User: How can a small protein grip an exposed β-sheet where hydrophobic side chains sit among arginines? The target is the energy transducer TonB from Bacteroidaceae, and the binder is an 88-residue minibinder.

Target: MPEFPGGMPGLMEFIRQNIRYPQAARQSRLEGRIIVQVVIDKDGSVIQPRIFRSVNPVLSADAALCEEALRIVSIMPKWKPGNQHGVNLKVRFTFPIRFESPTSQIT

Starting binder: DNKGKVIYAFFVELDEDENGNYYATDKEFDEVIDNIKQADREAKERGENPVFPIAFAAESAMLLFYNYLKSKGYEVKILGKDLIELIL

Predicted complex (target, then binder):
């Protein structure tokens, strides 16, 4: 398995620290998981990001969540590449980015 | 003979209740399975020989999905405390 810096806890923390809840989705109160797929290349580079599954593709606000998910992926550091028998491997890695309304936001 | 295998890893995130216990509905588990099946179809259409390791945040989360998969008749292997392989 490829490994984000700090492992799965590090990945979850990175997403939490960098995630923005887009205004269009906030206005629609659209929440949920965007499932992103990337390729972790043999050198640990994060390449070929795509949306594997969105929250509700019929809603225009869904595209805003997808754009934010792709932005988060675009700013990731290199991962430790997958390795098997001493050989680095290219791995397709699929994971969720969860969008929830901020509970502390009062307007 | 891992040559020709293409690794399609999934991270499965489950919700925790107020006591820190993981849970999921059958619908949520079925959606994960459907995502993996979709990846399997796409890989095979490209002529790939895909393998599906599935990672979790903890052993209890792994066991929950593992037991669900077994209950549905899927072939699944435990590879570690927080890692399984689904065989399609």
């Amino acid at each position: 398995m490829p490994e984000f810096p700090g492992g799965m806890p590090g990945l979850m923390e990175f997403i939490r620290q960098n995630i923005r809840y887009p205004q269009a989705a906030r206005q629609s109160r659209l929440e949920g998981r965007i499932i992103v797929q990337v390729v972790i290349d043999k050198d640990g580079s994060v390449i070929q990001p795509r949306i594997f599954r969105s929250v509700n593709p019929v809603l225009s606000a869904d595209a805003a969540l997808c754009e934010e998910a792709l932005r988060i992926v675009s700013i990731m550091p290199k991962w430790k590449p997958g390795n098997q028998h001493g050989v680095n491997l290219k791995v397709r890695f699929t994971f969720p980015i969860r969008f929830e309304s901020p509970t502390s936001q009062i307007t | 003979d891992n040559k020709g295998k293409v690794i399609y890893a999934f991270f499965v995130e489950l919700d925790e209740d107020e006591n820190g216990n993981y849970y999921a509905t059958d619908k949520e588990f079925d959606e994960v399975i459907d995502n993996i099946k979709q990846a399997d179809r796409e890989a095979k259409e490209r002529g790939e020989n895909p393998v599906f390791p599935i990672a979790f945040a903890a052993e209890s989360a792994m066991l929950l999905f593992y037991n669900y998969l077994k209950s549905k008749g899927y072939e699944v292997k435990i590879l570690g405390k927080d890692l399984i392989e689904l065989i399609l």

Advisor: It has to match backbone, shape and charge together. The binder's first strand pairs with the target's backbone at R92 and T94. Its first helix lies against target F52, and its acidic side chains meet target R33, R50 and R98. All structures and outcomes here are computed, and none is backed by experiment.

User: Binder E13, in a loop, forms a salt bridge with target R33. Binder N35, in the first helix, touches target F52 and hydrogen-bonds to R53. E13Y with N35Y: keep or toss?

Advisor: Toss; predicted binding worsens. Y13 touches target M12 and makes a backbone hydrogen bond to R33, but the salt bridge is gone. Y35 lies against target I35 and F52, while R53 pairs with binder D34. The lost polar contacts may outweigh the new packing, though neither mutation can be blamed alone.

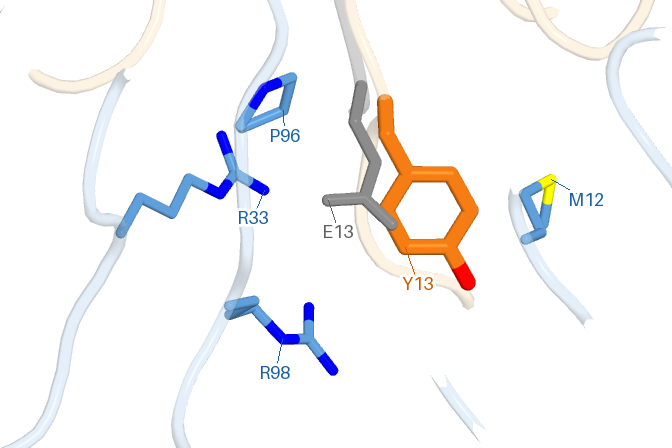
E13Y near target M12, R33, P96 and R98, with the old side chain gray, the new one orange and target residues blue. These views use one predicted model apiece and draw its polar contacts as dashes; only those that persist from model to model count as bonds in the text.

User: E13P also removes the acid that pairs with target R33. Does this variant bind less well than the starting design?

Advisor: No, about as well, according to the prediction. P13 rests against target P96, which may make up for the missing salt bridge. The starting design remains the best so far.

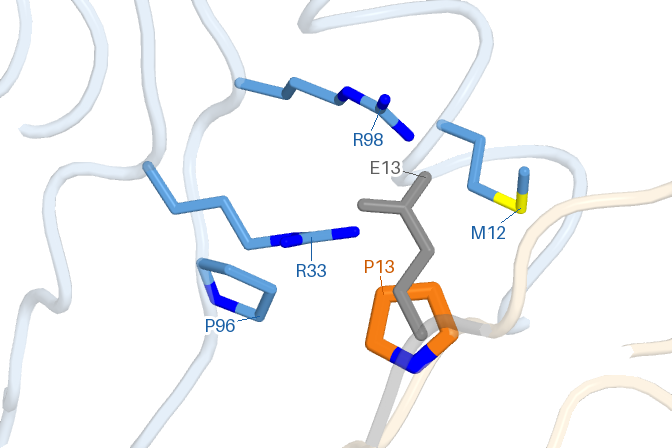
E13P with target M12, R33, P96 and R98.

User: In the binder's first helix, E31 grazes target R53 and A39 touches target F52. Does binding get worse or better with E31W and A39M?

Advisor: Most likely neither, as modelled. W31 lies against target I35 and R53, and M39 stays on F52. Extra bulk here seems to bring no net benefit, and neither mutation is kept.

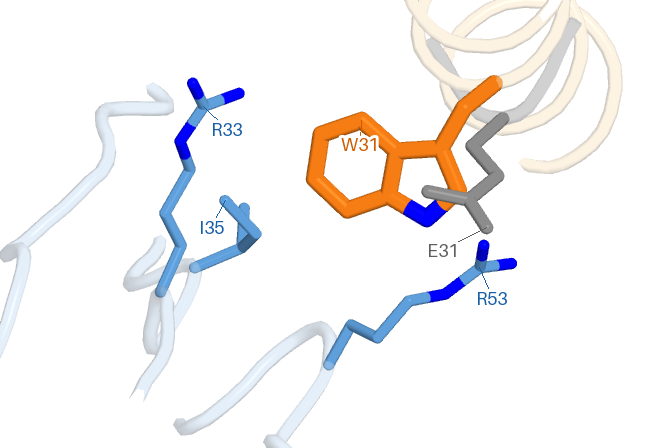
E31W with target R33, I35 and R53.

User: On the binder's first strand, I7 touches target V91 and pairs with the backbone of R92, while F10 rests on target T94. With I7Q and F10E, is binding tightened or loosened?

Advisor: Loosened, by the look of the prediction, so both are dropped. Q7 keeps the old contacts and adds target L89 and a backbone hydrogen bond to K90. E10 still touches T94, and binder A55 and A57 reach target M8 and M12. Making two hydrophobic strand residues polar may cost more than these additions repay.

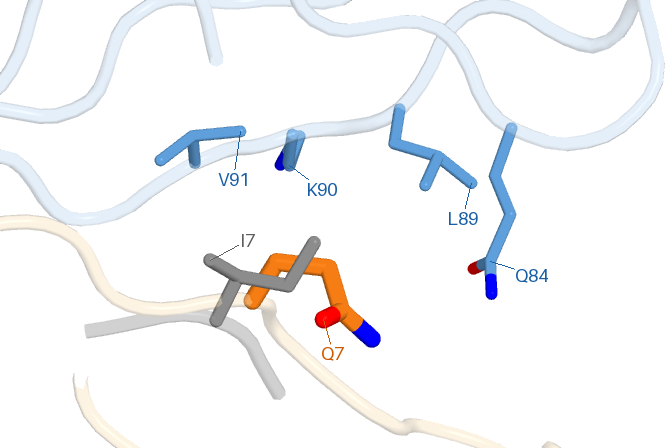
I7Q with target Q84, L89, K90 and V91.

User: Binder A9, on the same strand, touches target M1 and F93 and pairs with the backbone of R92 and T94. Is binding impaired by A9F?

Advisor: No, it's predicted to be preserved. F9 has the same partners, while binder P53 loses touch with target M1. The backbone pairing probably matters more here than side-chain size. Alanine stays.

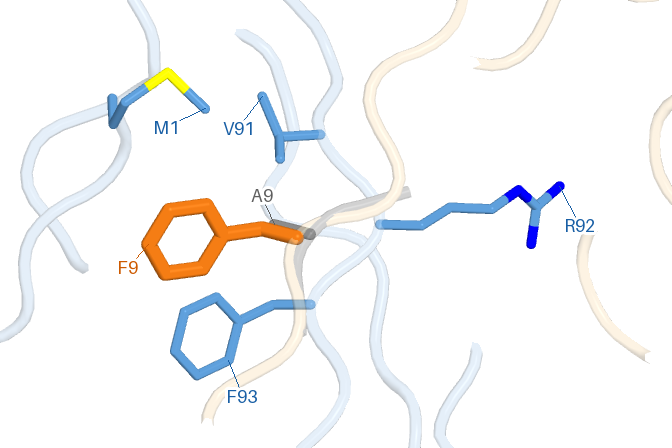
A9F with target M1, V91, R92 and F93.

User: N35R replaces the binder amide that lies against target F52 and hydrogen-bonds to R53. Keep or toss, for binding?

Advisor: Either; computed binding is about the same, so N35 stays. R35 touches target I35, F52 and R53 without the hydrogen bond, and binder D34 forms a salt bridge with R53. Those gains may offset the cost of placing two positive charges together.

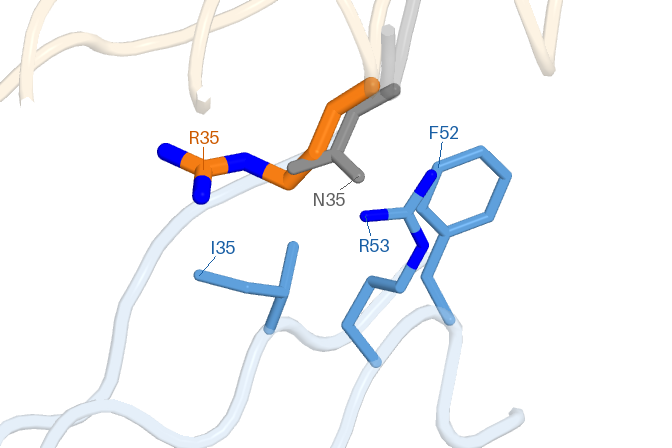
N35R with target I35, F52 and R53.

User: F10R changes only the binder ring resting on target T94. Does this variant bind less well than the best design so far?

Advisor: Yes, less well in the prediction, and it is discarded. R10 still touches T94, and binder K5 and F11 gain contacts with target Q84 and P96. However, binder Q38 and A39 leave target F52, and N35 loses its hydrogen bond to R53. This suggests that the phenylalanine helps seat the binder's helix against the target.

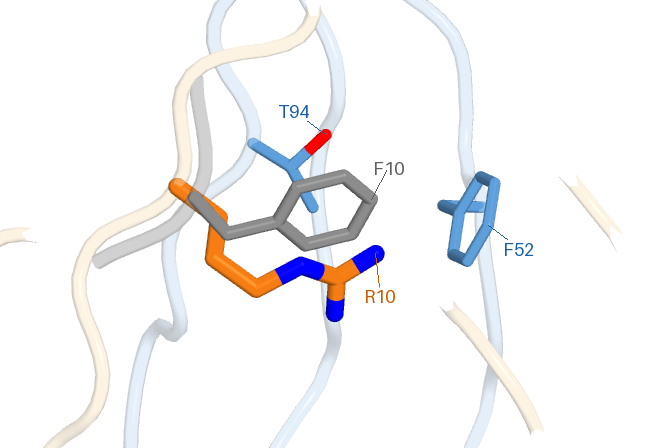
F10R with target F52 and T94.

User: N35D turns the binder amide beside target F52 and R53 into an acid. Does binding get worse or better?

Advisor: Better, most likely, going by the prediction. D35 still touches both residues, and the hydrogen bond to R53 becomes a salt bridge. Aspartate is almost the same shape as asparagine, so it plausibly adds charge attraction without disturbing the fit. N35D is carried forward.

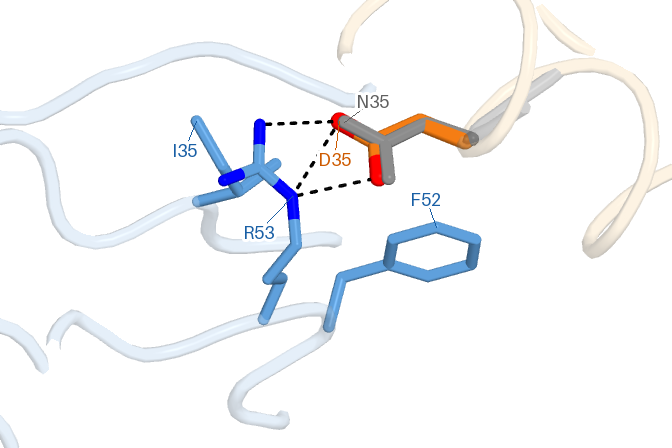
N35D with target I35, F52 and R53.

User: Binder F10 touches target T94, and its neighbor F11 sits among target M8, F93 and F95 while pairing with the backbone of T94. With F10K and F11L, is binding tightened or loosened?

Advisor: Greatly loosened, as modelled, so both phenylalanines stay. K10 still touches T94, and L11 keeps the old partners and adds target P96, but binder A39 comes off target F52. Such modest contact changes hardly explain so large a drop. Aromatic rings may fill these spaces better, though the two mutations are not separated here.

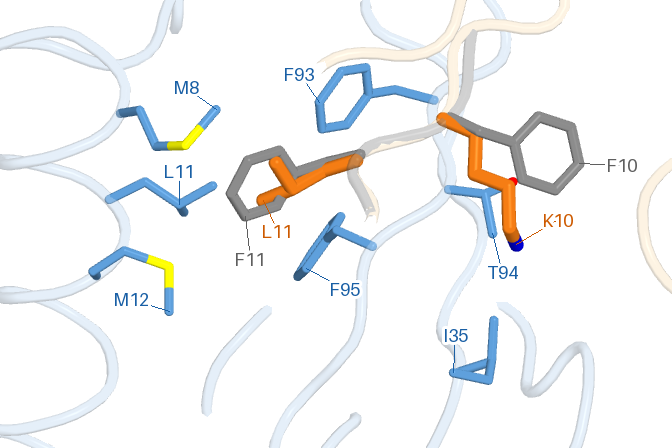
F11L and F10K with target M8, L11, M12, I35, F93, T94 and F95.

User: Binder D35 now touches target F52 and pairs with the charge of R53. Is binding impaired by D35Y?

Advisor: Yes, the prediction has it severely impaired. Y35 contacts target I35, F52 and R53, and R53 finds a salt bridge with binder D34 and a hydrogen bond with binder Q38. Apparently these cannot replace a compact acid at position 35, so D35 stays.

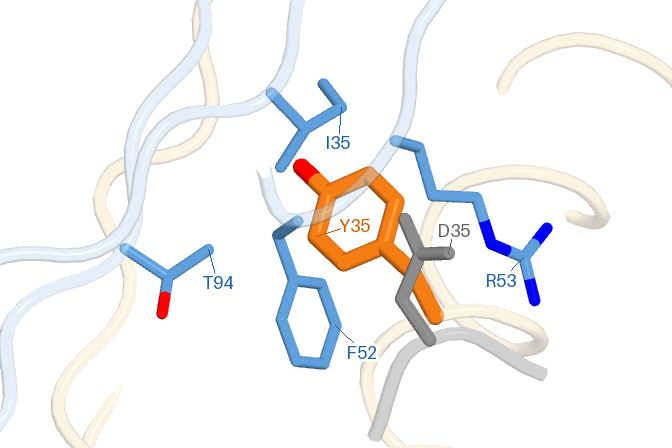
D35Y with target I35, F52, R53 and T94.

User: Binder E42, in the first helix, forms a salt bridge with target R50, and binder F10 lies on target T94. F10S with E42D shortens both: keep or toss?

Advisor: Toss; predicted binding worsens sharply. S10 only brushes target F93 and T94, D42 has no lasting target contact, and binder Q38 and A39 lose target F52. Aspartate may be too short to reach R50, and serine too small to support the helix, but their shares of the loss are unknown.

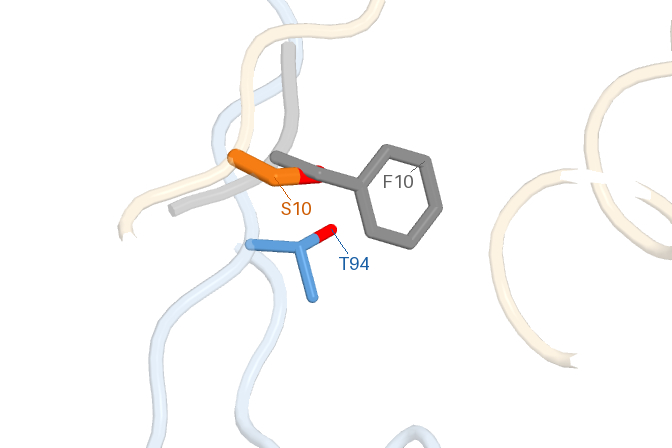
F10S with target T94.

User: In the best design so far, binder E13 pairs with target R33 and touches P96, while binder L83, on a strand, touches target M1. Does the variant with E13M and L83I bind less well?

Advisor: No, it's expected to bind about as well. M13 touches target M12 and P96 and has a backbone hydrogen bond to R33, while I83 stays on M1. Packing again seems to compensate for the salt bridge. Neither mutation is kept.

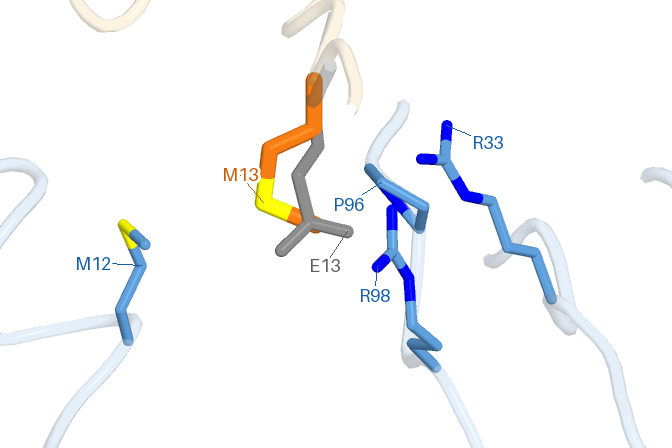
E13M with target M12, R33, P96 and R98.

User: Binder A57, in another loop, has no stable contact with the target, while E13 still meets target R33 and P96. Does binding get worse or better with E13P and A57Q together?

Advisor: Better, the prediction suggests, and both are carried forward. P13 touches target M12 and P96, Q57 also reaches M12, and binder F11 gains target L11. The two loops may enclose the methionine between them. E13P alone is neutral in the starting design, which hints at a role for Q57, but that comparison lacks D35 and A57Q is not tried alone, so the credit belongs to the pair.

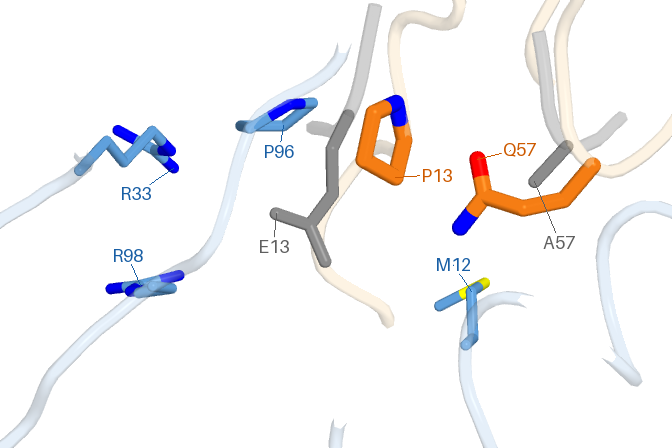
E13P and A57Q with target M12, R33, P96 and R98.

User: D35N puts the original amide back in place of the binder acid that touches target F52 and pairs with R53. Is binding tightened or loosened?

Advisor: Loosened, judging by the prediction. N35 touches both residues, but the salt bridge reverts to a hydrogen bond, and binder P13 loses target M12. This reversal supports the idea that the negative charge matters. D35 is retained.

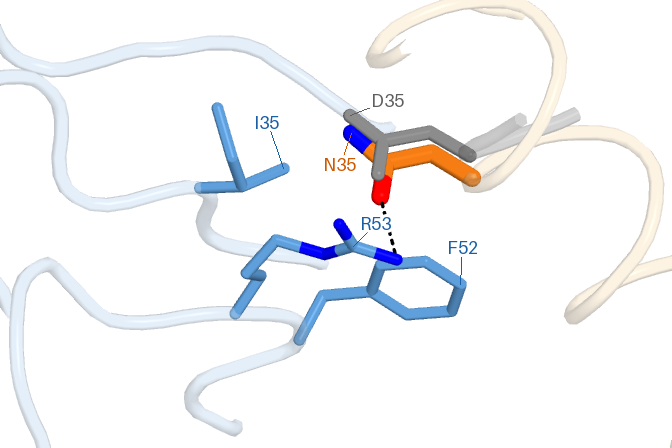
D35N with target I35, F52 and R53.

User: Is binding impaired by D35H, which swaps that same acid beside target F52 and R53 for a polar ring?

Advisor: Yes, computed binding is impaired. H35 touches target I35, F52 and R53, and both it and binder Q38 hydrogen-bond to R53. Histidine is mostly uncharged, and its extra contacts seem a poor trade for the salt bridge. The aspartate stays.

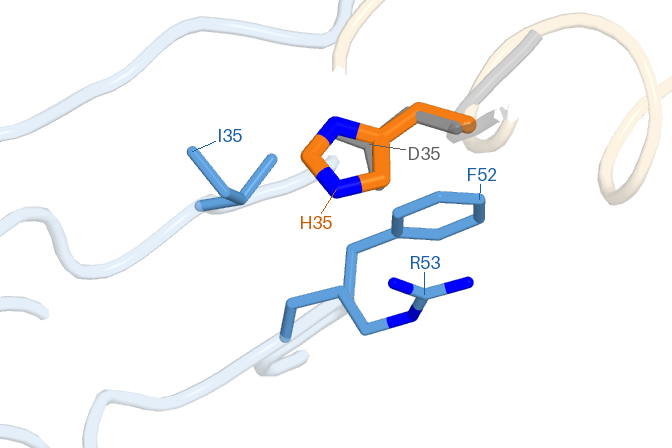
D35H with target I35, F52 and R53.

User: Binder D1, in the loop at the N-terminus, makes no lasting contact with the target. D1S: keep or toss?

Advisor: Keep; predicted binding improves. S1 makes no lasting contact either, so the interface contacts do not explain the gain.

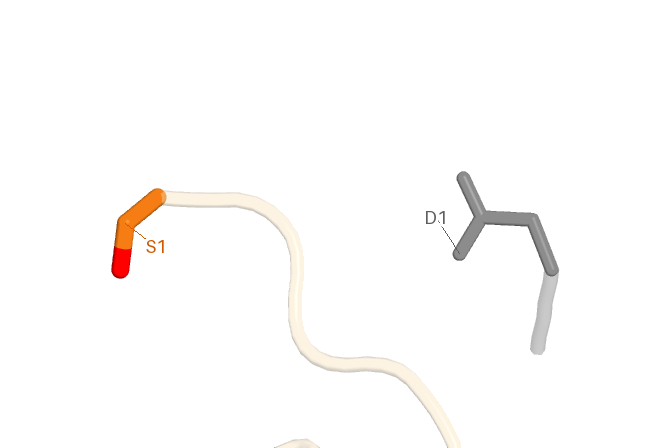
D1S, with the old binder laid onto the new pose and no target residue close enough to be drawn.

User: Which design is the best overall?

Advisor: The one carrying D1S, E13P, N35D and A57Q. It is predicted to bind far better than the starting design, and its interface is modelled with confidence.

Final binder: SNKGKVIYAFFVPLDEDENGNYYATDKEFDEVIDDIKQADREAKERGENPVFPIAFQAESAMLLFYNYLKSKGYEVKILGKDLIELIL

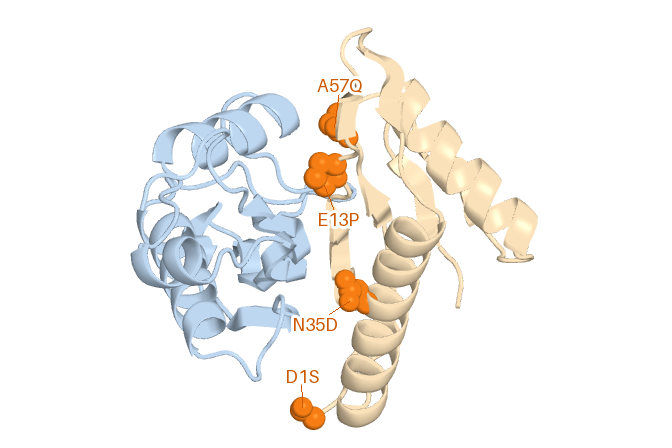
The whole final complex, with the target pale blue, the binder pale orange and side chains that differ from the start as orange spheres.

User: What does this target want from a binder?

Advisor: The predictions favor a hydrophobic strand whose positions 7, 9 and 11 pair with the backbone of target R92 and T94. Binder position 9 accepts alanine or phenylalanine. Phenylalanine is the safest choice at 11, among target M8, L11, M12, F93 and F95, and at 10, where every design with a charged or small polar replacement fares worse, although only F10R is tried alone.

Along the binder's helix, they favor Q38 and A39 against target F52, and a compact acid at 35 facing target R53. The best design also meets target R50 with E42, R33 with E28, and both R33 and R98 with D15. The acid at binder position 13 is dispensable: proline there, together with glutamine at 57, is favored around target M12.

The predictions argue against trading D35 for an amide or a ring, making position 10 polar, or shortening positions 10 and 42 together. They also give no reward for bulk alone, since several larger side chains touch more of the target without improving predicted binding.